The target is the acyl-CoA thioesterase-like N-terminal HotDog domain-containing protein from Alphaproteobacteria.

Target sequence: MSDDLLPTRGEQVQAFLGRTPFAQEIGMRCEVMGDEMTAIMPFQQKLIGNFTIQALHGGAIAAFLELTAMAQVYLVTEHLERPPRPINITIDYLRQGHAKDTFARATITKMGRRMCSVRAEAWQDERSKPVTSLLAHFKVSGD

Starting nanobody, numbered sequentially rather than by an antibody scheme: QVQLQESGGGLVQPGGSLRLSCAASGTDDSFYFAGWYRQAPGKERELVASIFLGAFAIYAESVEGRFTISRDNVKNTLYLQMNSLKPEDTAMYYCRDDWWGSWGQGTQVTVSS

Backbone model:
Amino acid sequence: MSDDLLPTRGEQVQAFLGRTPFAQEIGMRCEVMGDEMTAIMPFQQKLIGNFTIQALHGGAIAAFLELTAMAQVYLVTEHLERPPRPINITIDYLRQGHAKDTFARATITKMGRRMCSVRAEAWQDERSKPVTSLLAHFKVSGD
Amino acid sequence: QVQLQESGGGLVQPGGSLRLSCAASGTDDSFYFAGWYRQAPGKERELVASIFLGAFAIYAESVEGRFTISRDNVKNTLYLQMNSLKPEDTAMYYCRDDWWGSWGQGTQVTVSS
């Protein structure tokens, strides 16, 4: 009964993305299933960084991946009042992003008391052939 | 609490330039996700520029090529360089830290001949 008056953590993740103008500008959506999620960045022409070959801006994909990783950590850290802060991020651009929808998932590789390590990948056609990958560490203590 | 204070607004002629600043206090870790917004009389507040990871920026179409958003981590300050100003840029300008959900008080920019 009392739990019906409070948003689930998944609902809190959705609300955070819905009130984050940057996430809205890149059209980011996510599908949350328990403690897992899949994110989508639908194609928009404004996301093109190389107009000659119609390739997505690497920075847009990187931002999409960081938001995906942050949301995944937030989803599983119910003690945090706000999404966790990134400590550091490493981005590898593996393949050219084409003018189409981009998908992402993040996997927590280590959950510590103070810090959380996350690996994320973005893909367009095949999940096994990501266009960009991310390794990040988030601060999860102190909230 | 994070507190934001804008400065640098004023009266300027068309074609002129201004640099807005937004200083953050209450934390040393601001503006990872941040933006500048503006509200003209009778209009809704609109996004002008947004910055992510200190480097990637998105701009409203009406300011693309004329405005530049940037961040100084050492000074904990967000900037908006406004060049080639037009009367249509007249508005109250606000900064926002998306992480904290904090807004500044605003600084007025008036572009008039």
């Amino acid at each position: 009964m009392s739990d019906d008056l409070l948003p689930t953590r998944g609902e809190q993740v959705q609300a955070f993305l819905g009130r984050t103008p940057f996430a809205q500008e890149i059209g980011m959506r996510c599908e949350v299933m328990g403690d897992e999620m899949t994110a989508i960045m639908p194609f928009q022409q404004k996301l093109i960084g190389n107009f000659t070959i119609q390739a997505l801006h690497g920075g847009a994909i990187a931002a999409f991946l960081e938001l995906t990783a942050m949301a995944q950590v937030y989803l599983v850290t119910e003690h945090l009042e706000r999404p966790p802060r990134p400590i550091n991020i490493t981005i590898d651009y593996l393949r050219q992003g084409h003018a189409k929808d981009t998908f992402a998932r993040a996997t927590i590789t280590k959950m510590g008391r103070r810090m959380c390590s996350v690996r994320a990948e973005a893909w367009q056609d095949e999940r096994s052939k990501p266009v960009t990958s991310l390794l990040a560490h988030f601060k999860v203590s102190g909230d | 609490q994070v507190q934001l204070q804008e400065s640098g607004g004023g009266l300027v002629q068309p074609g002129g330039s201004l640099r807005l600043s937004c200083a953050a206090s209450g934390t040393d870790d601001s503006f990872y996700f941040a933006g500048w917004y503006r509200q003209a009389p009778g209009k809704e507040r609109e996004l002008v520029a947004s910055i992510f990871l200190g480097a990637f920026a998105i701009y409203a179409e009406s300011v693309e090529g004329r405005f530049t958003i940037s961040r100084d981590n050492v000074k904990n300050t967000l900037y908006l360089q406004m060049n080639s100003l037009k009367p249509e840029d007249t508005a109250m300008y606000y900064c926002r830290d998306d992480w904290w959900g904090s807004w500044g008080q605003g600084t007025q920019v008036t572009v008039s001949s």

All structures and binding effects described here were predicted by computer, and none was measured.

The first design put glycine in place of the binder's Phe33, valine in place of Leu53 and proline in place of Asp98. It underperformed its parent, the starting nanobody, in silico. Phe33 in CDR1 had rested against the target's helical Met70, while the other two residues only grazed the target. The variant could not be placed reliably, perhaps because glycine removed a hydrophobic contact or proline constrained CDR3.

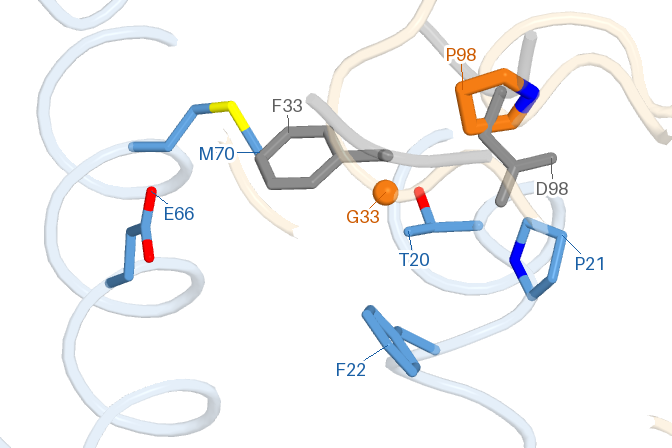
Proline in place of Asp98 and glycine in place of Phe33 near target Phe22 and Met70, with old side chains gray, new ones orange and target residues blue. Dashes in these pictures mark polar contacts in a single prediction; a bond that most other predictions lack is treated as absent in the text.

Serine in place of Asp29, with leucine in place of Phe33, was predicted to be harmless. The CDR1 salt bridge to the target's Arg85 disappeared, and Leu33 gave up target Met70 to brush Thr20 and Phe22. Neither original contact seemed essential here, and the parent was kept.

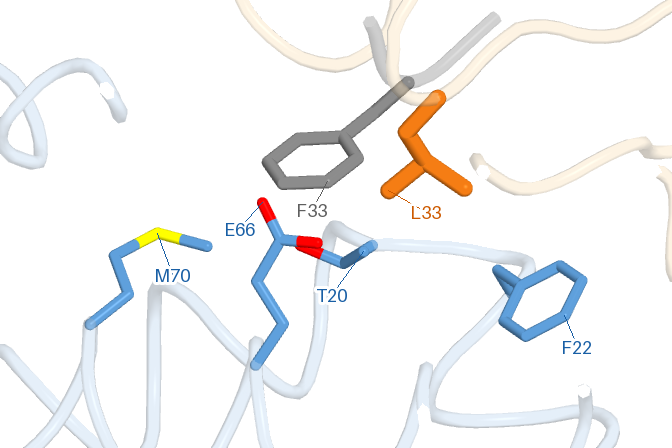
Leucine in place of Phe33 near target Thr20, Phe22 and Met70.

Glutamate in place of Asp29, tyrosine in place of Phe52 and tryptophan in place of Phe56 left predicted affinity about level, so the parent stayed. In CDR2, Tyr52 kept its packing on the target's Phe22, Ala63 and Glu66 and added a hydrogen bond to Glu66. Losses may have offset this: Glu29 formed no salt bridge, and Trp56 retained only Gly59 from a target patch that had included Phe22, His57 and Ala60.

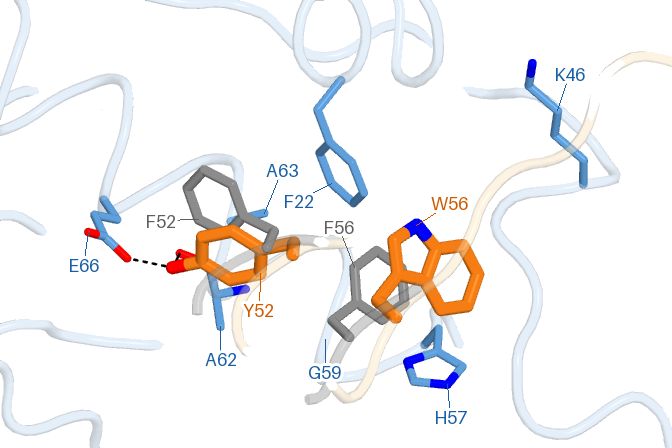
Tyrosine in place of Phe52 and tryptophan in place of Phe56 near target Phe22, Gly59 and Glu66.

With tyrosine in place of Phe33, alanine in place of Leu53 and isoleucine in place of Phe56, the next design performed much like the parent in silico and was set aside. The binder shifted, with Tyr33 still on target Met70, Ala53 against Pro86, and Ile56 over Gly59, Ala62 and Ala63. Its Tyr32 gained target Arg85, but Trp99 left Met70 and Trp100 left Arg85, suggesting an even trade.

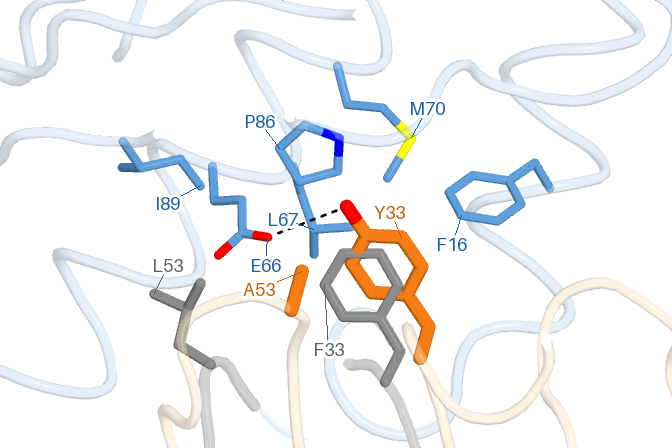
Tyrosine in place of Phe33 and alanine in place of Leu53 near target Met70 and Pro86.

Leucine in place of Phe56, serine in place of Asp98 and tyrosine in place of Trp100 were together expected to reduce affinity. Trp100 in CDR3 had lain against the target's Arg82 and Arg85, whose flat charged ends suit aromatic rings. With no dependable model of the new complex, the loss could not be traced to one swap.

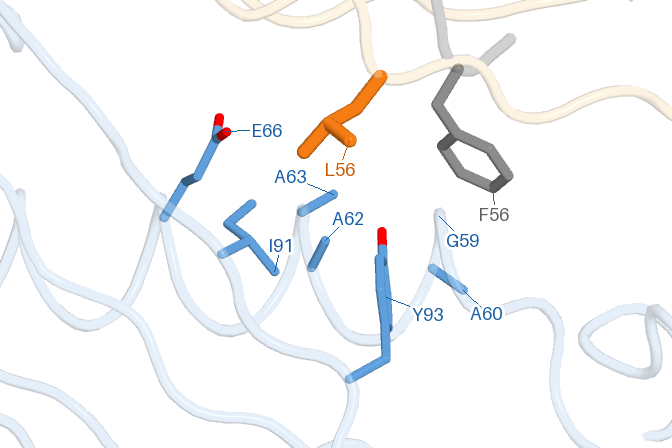
Leucine in place of Phe56 near target Gly59, Ala60 and Ala63.

Lysine in place of Thr27, methionine in place of Leu53 and arginine in place of Asp98 brought a predicted loss. All three original residues had made only glancing contact, and the variant's position was uncertain. Added positive charge may have suited this arginine-bearing surface poorly, since Thr27 had bordered the target's Arg85.

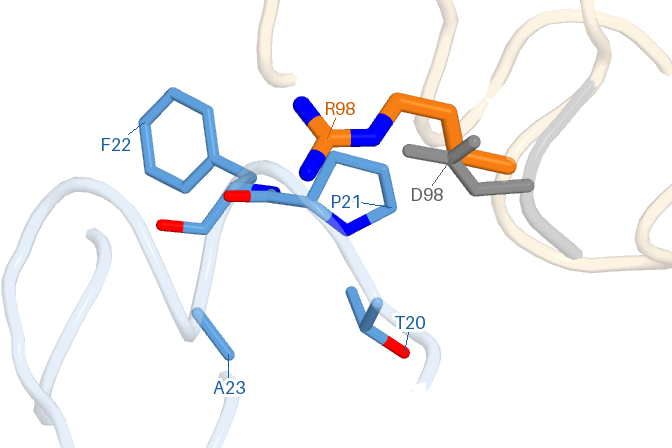
Arginine in place of Asp98, overlaid on the parent's pose, near target Thr20, Pro21 and Phe22.

A design with asparagine in place of Thr27 and tyrosine in place of Phe56 was expected to be a weaker binder. Tyrosine kept the kind of ring that had covered the target's Phe22, His57, Gly59 and Ala60, yet no convincing complex emerged. The contacts did not explain this, and the starting nanobody remained the parent.

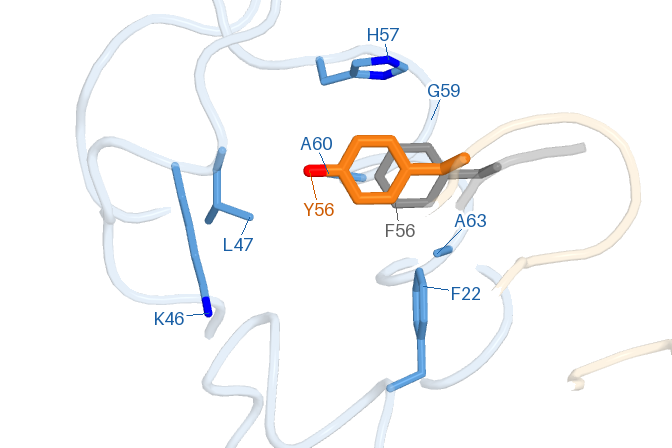
Tyrosine in place of Phe56 near target Phe22, His57 and Gly59.

Proline in place of Phe52, tryptophan in place of Phe56 and phenylalanine in place of Trp100 were predicted to be helpful, and this design became the parent. Each swapped position actually touched less: Pro52 kept target Phe22 and Ala63, Trp56 met only Gly59, and Phe100 had no lasting partner. The benefit may have come from the binder settling differently. Its Ser30 formed a backbone hydrogen bond with target Arg85, Ile58 reached Glu25, and Trp99 reached Phe16.

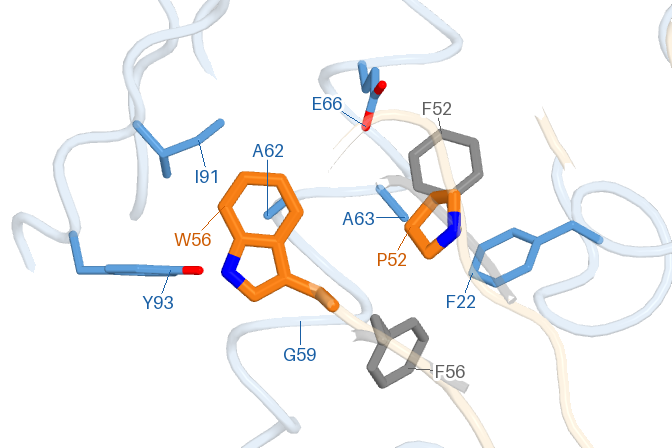
Tryptophan in place of Phe56 and proline in place of Phe52 near target Phe22, Gly59 and Ala63.

Next came tyrosine in place of Trp56, tyrosine in place of Phe100 and aspartate in place of Gly101, a predicted gain that was carried forward. Tyr56 recovered the target's Phe22, His57 and Ala60 alongside Gly59, Tyr100 leaned on Arg82, and Asp101 just reached Arg19. The binder's Phe33 also gained target Thr20, and its Arg96 hydrogen-bonded to the backbone of Arg19. Both tyrosines had appeared in unsuccessful designs, so their value probably depended on the accompanying swaps.

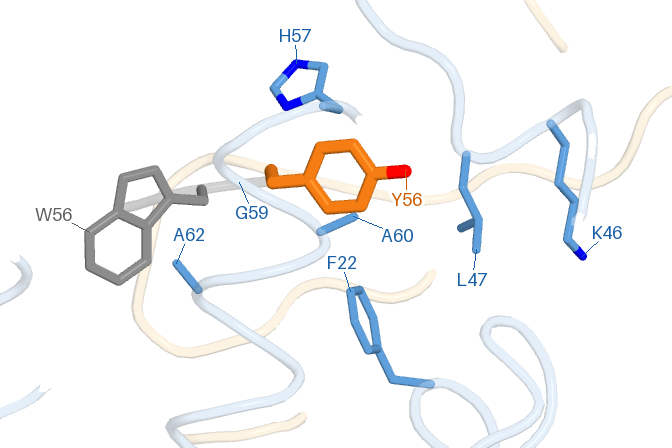
Tyrosine in place of Trp56 near target Phe22, His57, Gly59 and Ala60.

Serine in place of Asp29, glutamate in place of Tyr32, asparagine in place of Ile58 and tryptophan in place of Tyr100 produced a large predicted loss, with no trustworthy binding geometry. In the parent, Tyr32 had covered target Arg85 and Pro86, and Ile58 had packed against Phe22 and Glu25. Making these two more polar was a plausible cause, since Ser29 and Trp100 had been tolerated earlier.

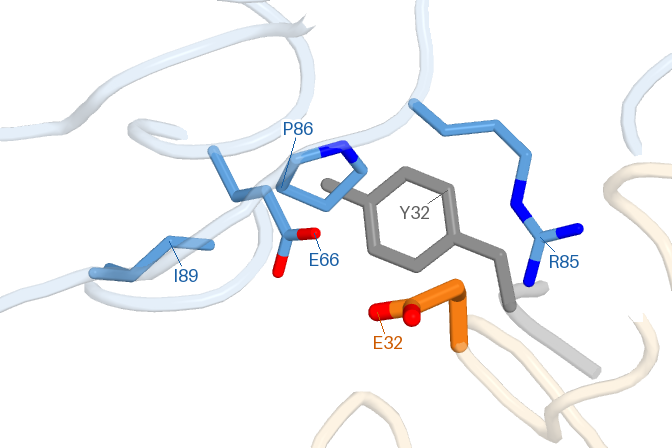
Glutamate in place of Tyr32 near target Arg85 and Pro86.

Tyrosine in place of Phe33 and valine in place of Gly54 were expected to enhance affinity, and both entered the parent. Tyr33 held on to the target's Leu67 and exchanged packing on Thr20 and Phe22 for a hydrogen bond to Glu66, an acid well suited to its hydroxyl. Val54 covered the small hydrophobic side chains of target Ala62 and Ala63, where glycine had only skimmed Glu66. Together these apparently outweighed the binder's Trp99 leaving Phe16.

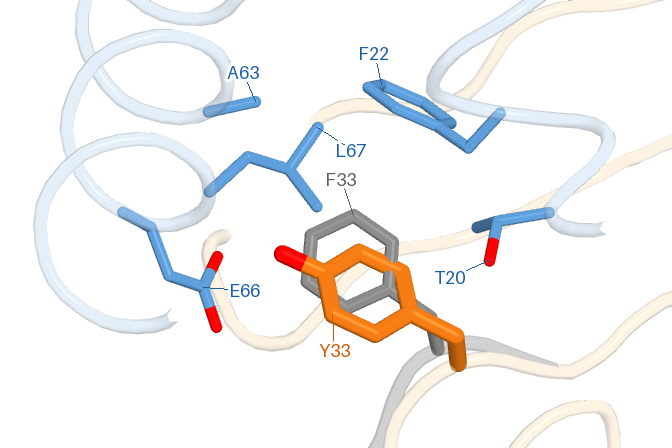
Tyrosine in place of Phe33 near target Glu66 and Leu67.

The design with asparagine in place of Ser30, valine in place of Tyr32, histidine in place of Tyr56 and glutamine in place of Trp99 underperformed badly in silico. Position 30 stayed free, and Val32 preserved the contacts with target Arg85 and Pro86. His56, however, kept only Gly59, and Val54 lost Ala63. Gln99 still hydrogen-bonded to the backbone of target Pro83 but lost tryptophan's packing on Arg82, Pro83 and Arg85. The hydrogen bond seemed a poor substitute for broad aromatic contact, even with Tyr100 gaining Arg82.

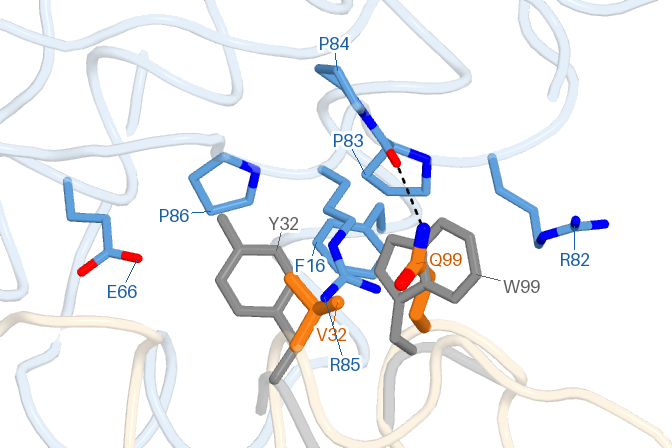
Glutamine in place of Trp99 and valine in place of Tyr32 near target Pro83, Arg85 and Pro86.

Tyrosine in place of Ser50, arginine in place of Val54 and isoleucine in place of Arg96 were predicted to be very harmful. Ser50 had sat against the target's Phe22, Val54 against Ala62 and Ala63, and Arg96 at the fringe of Arg19 and Pro21. No reliable complex was obtained, although crowding at 50 or a bulky charge over the alanines could have been responsible.

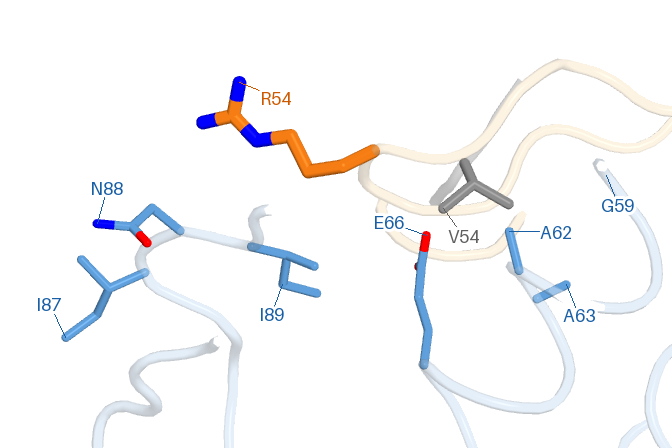
Arginine in place of Val54 near target Ala62, Ala63 and Glu66.

Asparagine in place of Asp29 and lysine in place of Tyr33 gave what was expected to be a much weaker binder, so the parent again stayed. Asparagine lacked the charge for the salt bridge to target Arg85. Lysine might have paired with target Glu66, but it offered no ring to pack on Leu67. The variant's placement was doubtful, but earlier tolerance of losing Asp29 pointed tentatively to Lys33.

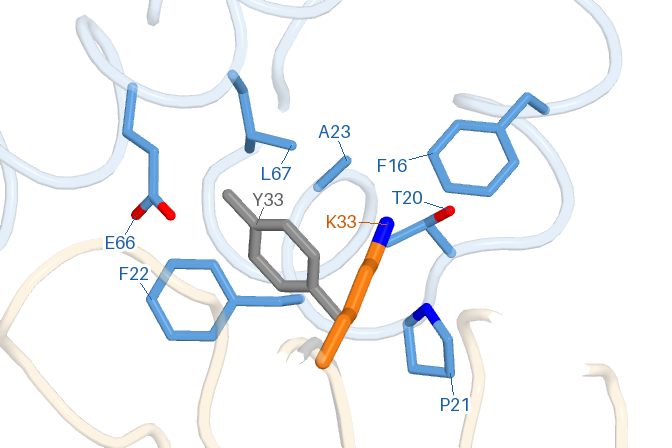
Lysine in place of Tyr33, overlaid on the parent's pose, near target Glu66 and Leu67.

Leucine in place of Pro52, leucine in place of Val54, glycine in place of Ala55 and threonine in place of Ala57 outperformed the parent in silico and were kept. Leu52 added the target's Glu66 and Leu67 to Phe22 and Ala63. Leu54 packed on target Glu66 and Ile89 and made a backbone hydrogen bond with Glu66, while Gly55 and Thr57 made little or no contact. As the binder moved, its Asp28 and Asp29 formed salt bridges with target Arg82, although its Leu47 left Glu25 and its Tyr56 left His57 and Ala60. Fuller hydrophobic packing and the new charge pairs probably both contributed.

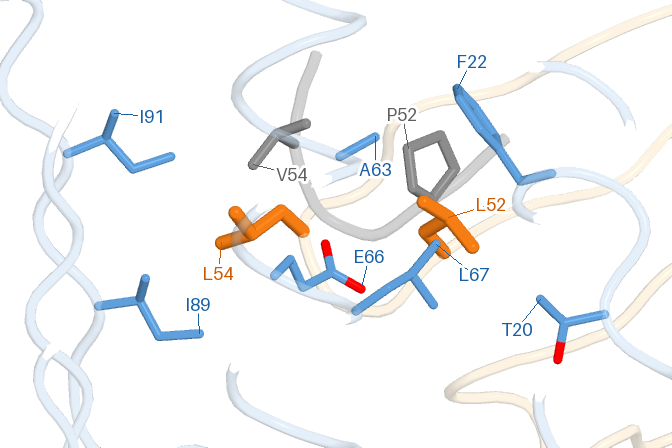
Leucine in place of Pro52 and leucine in place of Val54 near target Phe22, Glu66, Leu67 and Ile89.

This design was the best overall, predicted to bind far better than the starting nanobody and modelled with a confident interface.

Final sequence: QVQLQESGGGLVQPGGSLRLSCAASGTDDSFYYAGWYRQAPGKERELVASILLLGYTIYAESVEGRFTISRDNVKNTLYLQMNSLKPEDTAMYYCRDDWYDSWGQGTQVTVSS

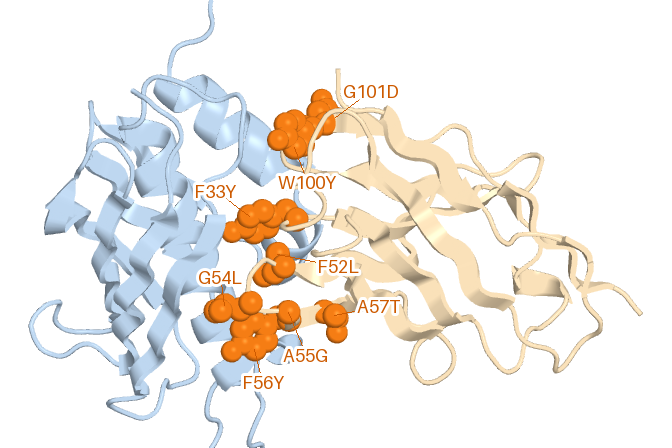
The final complex, with the target pale blue, the binder pale orange and side chains that differ from the start as orange spheres.

The predictions favored a binder that covered the target's helices with hydrophobic CDR2 side chains. Leucines at 52, 53 and 54 surrounded target Glu66 and reached Leu67, Ile89 and Phe138, while Tyr56 and Ile58 joined Leu52 on target Phe22. Tyrosine suited binder position 33, offering a ring to target Phe16, Leu67 and Met70 and a hydrogen bond to Glu66.

Large aromatics were also favored along the target's stretch from Arg82 to Pro86, notably Trp99, which extended to Phe16, Met70, Tyr74 and Leu80, with support from Tyr32 and Tyr100. The binder's Asp28 and Asp29 complemented target Arg82, and its Arg96, Asp98 and Asp101 gathered around Arg19.

The predictions argued against polar replacements for the binder's Ile58 or Trp99, positive charge at 33 or 54, bulk at 50, and replacing Thr27 or Asp98. Because every swap was tried in company, these preferences remained inferences about combinations.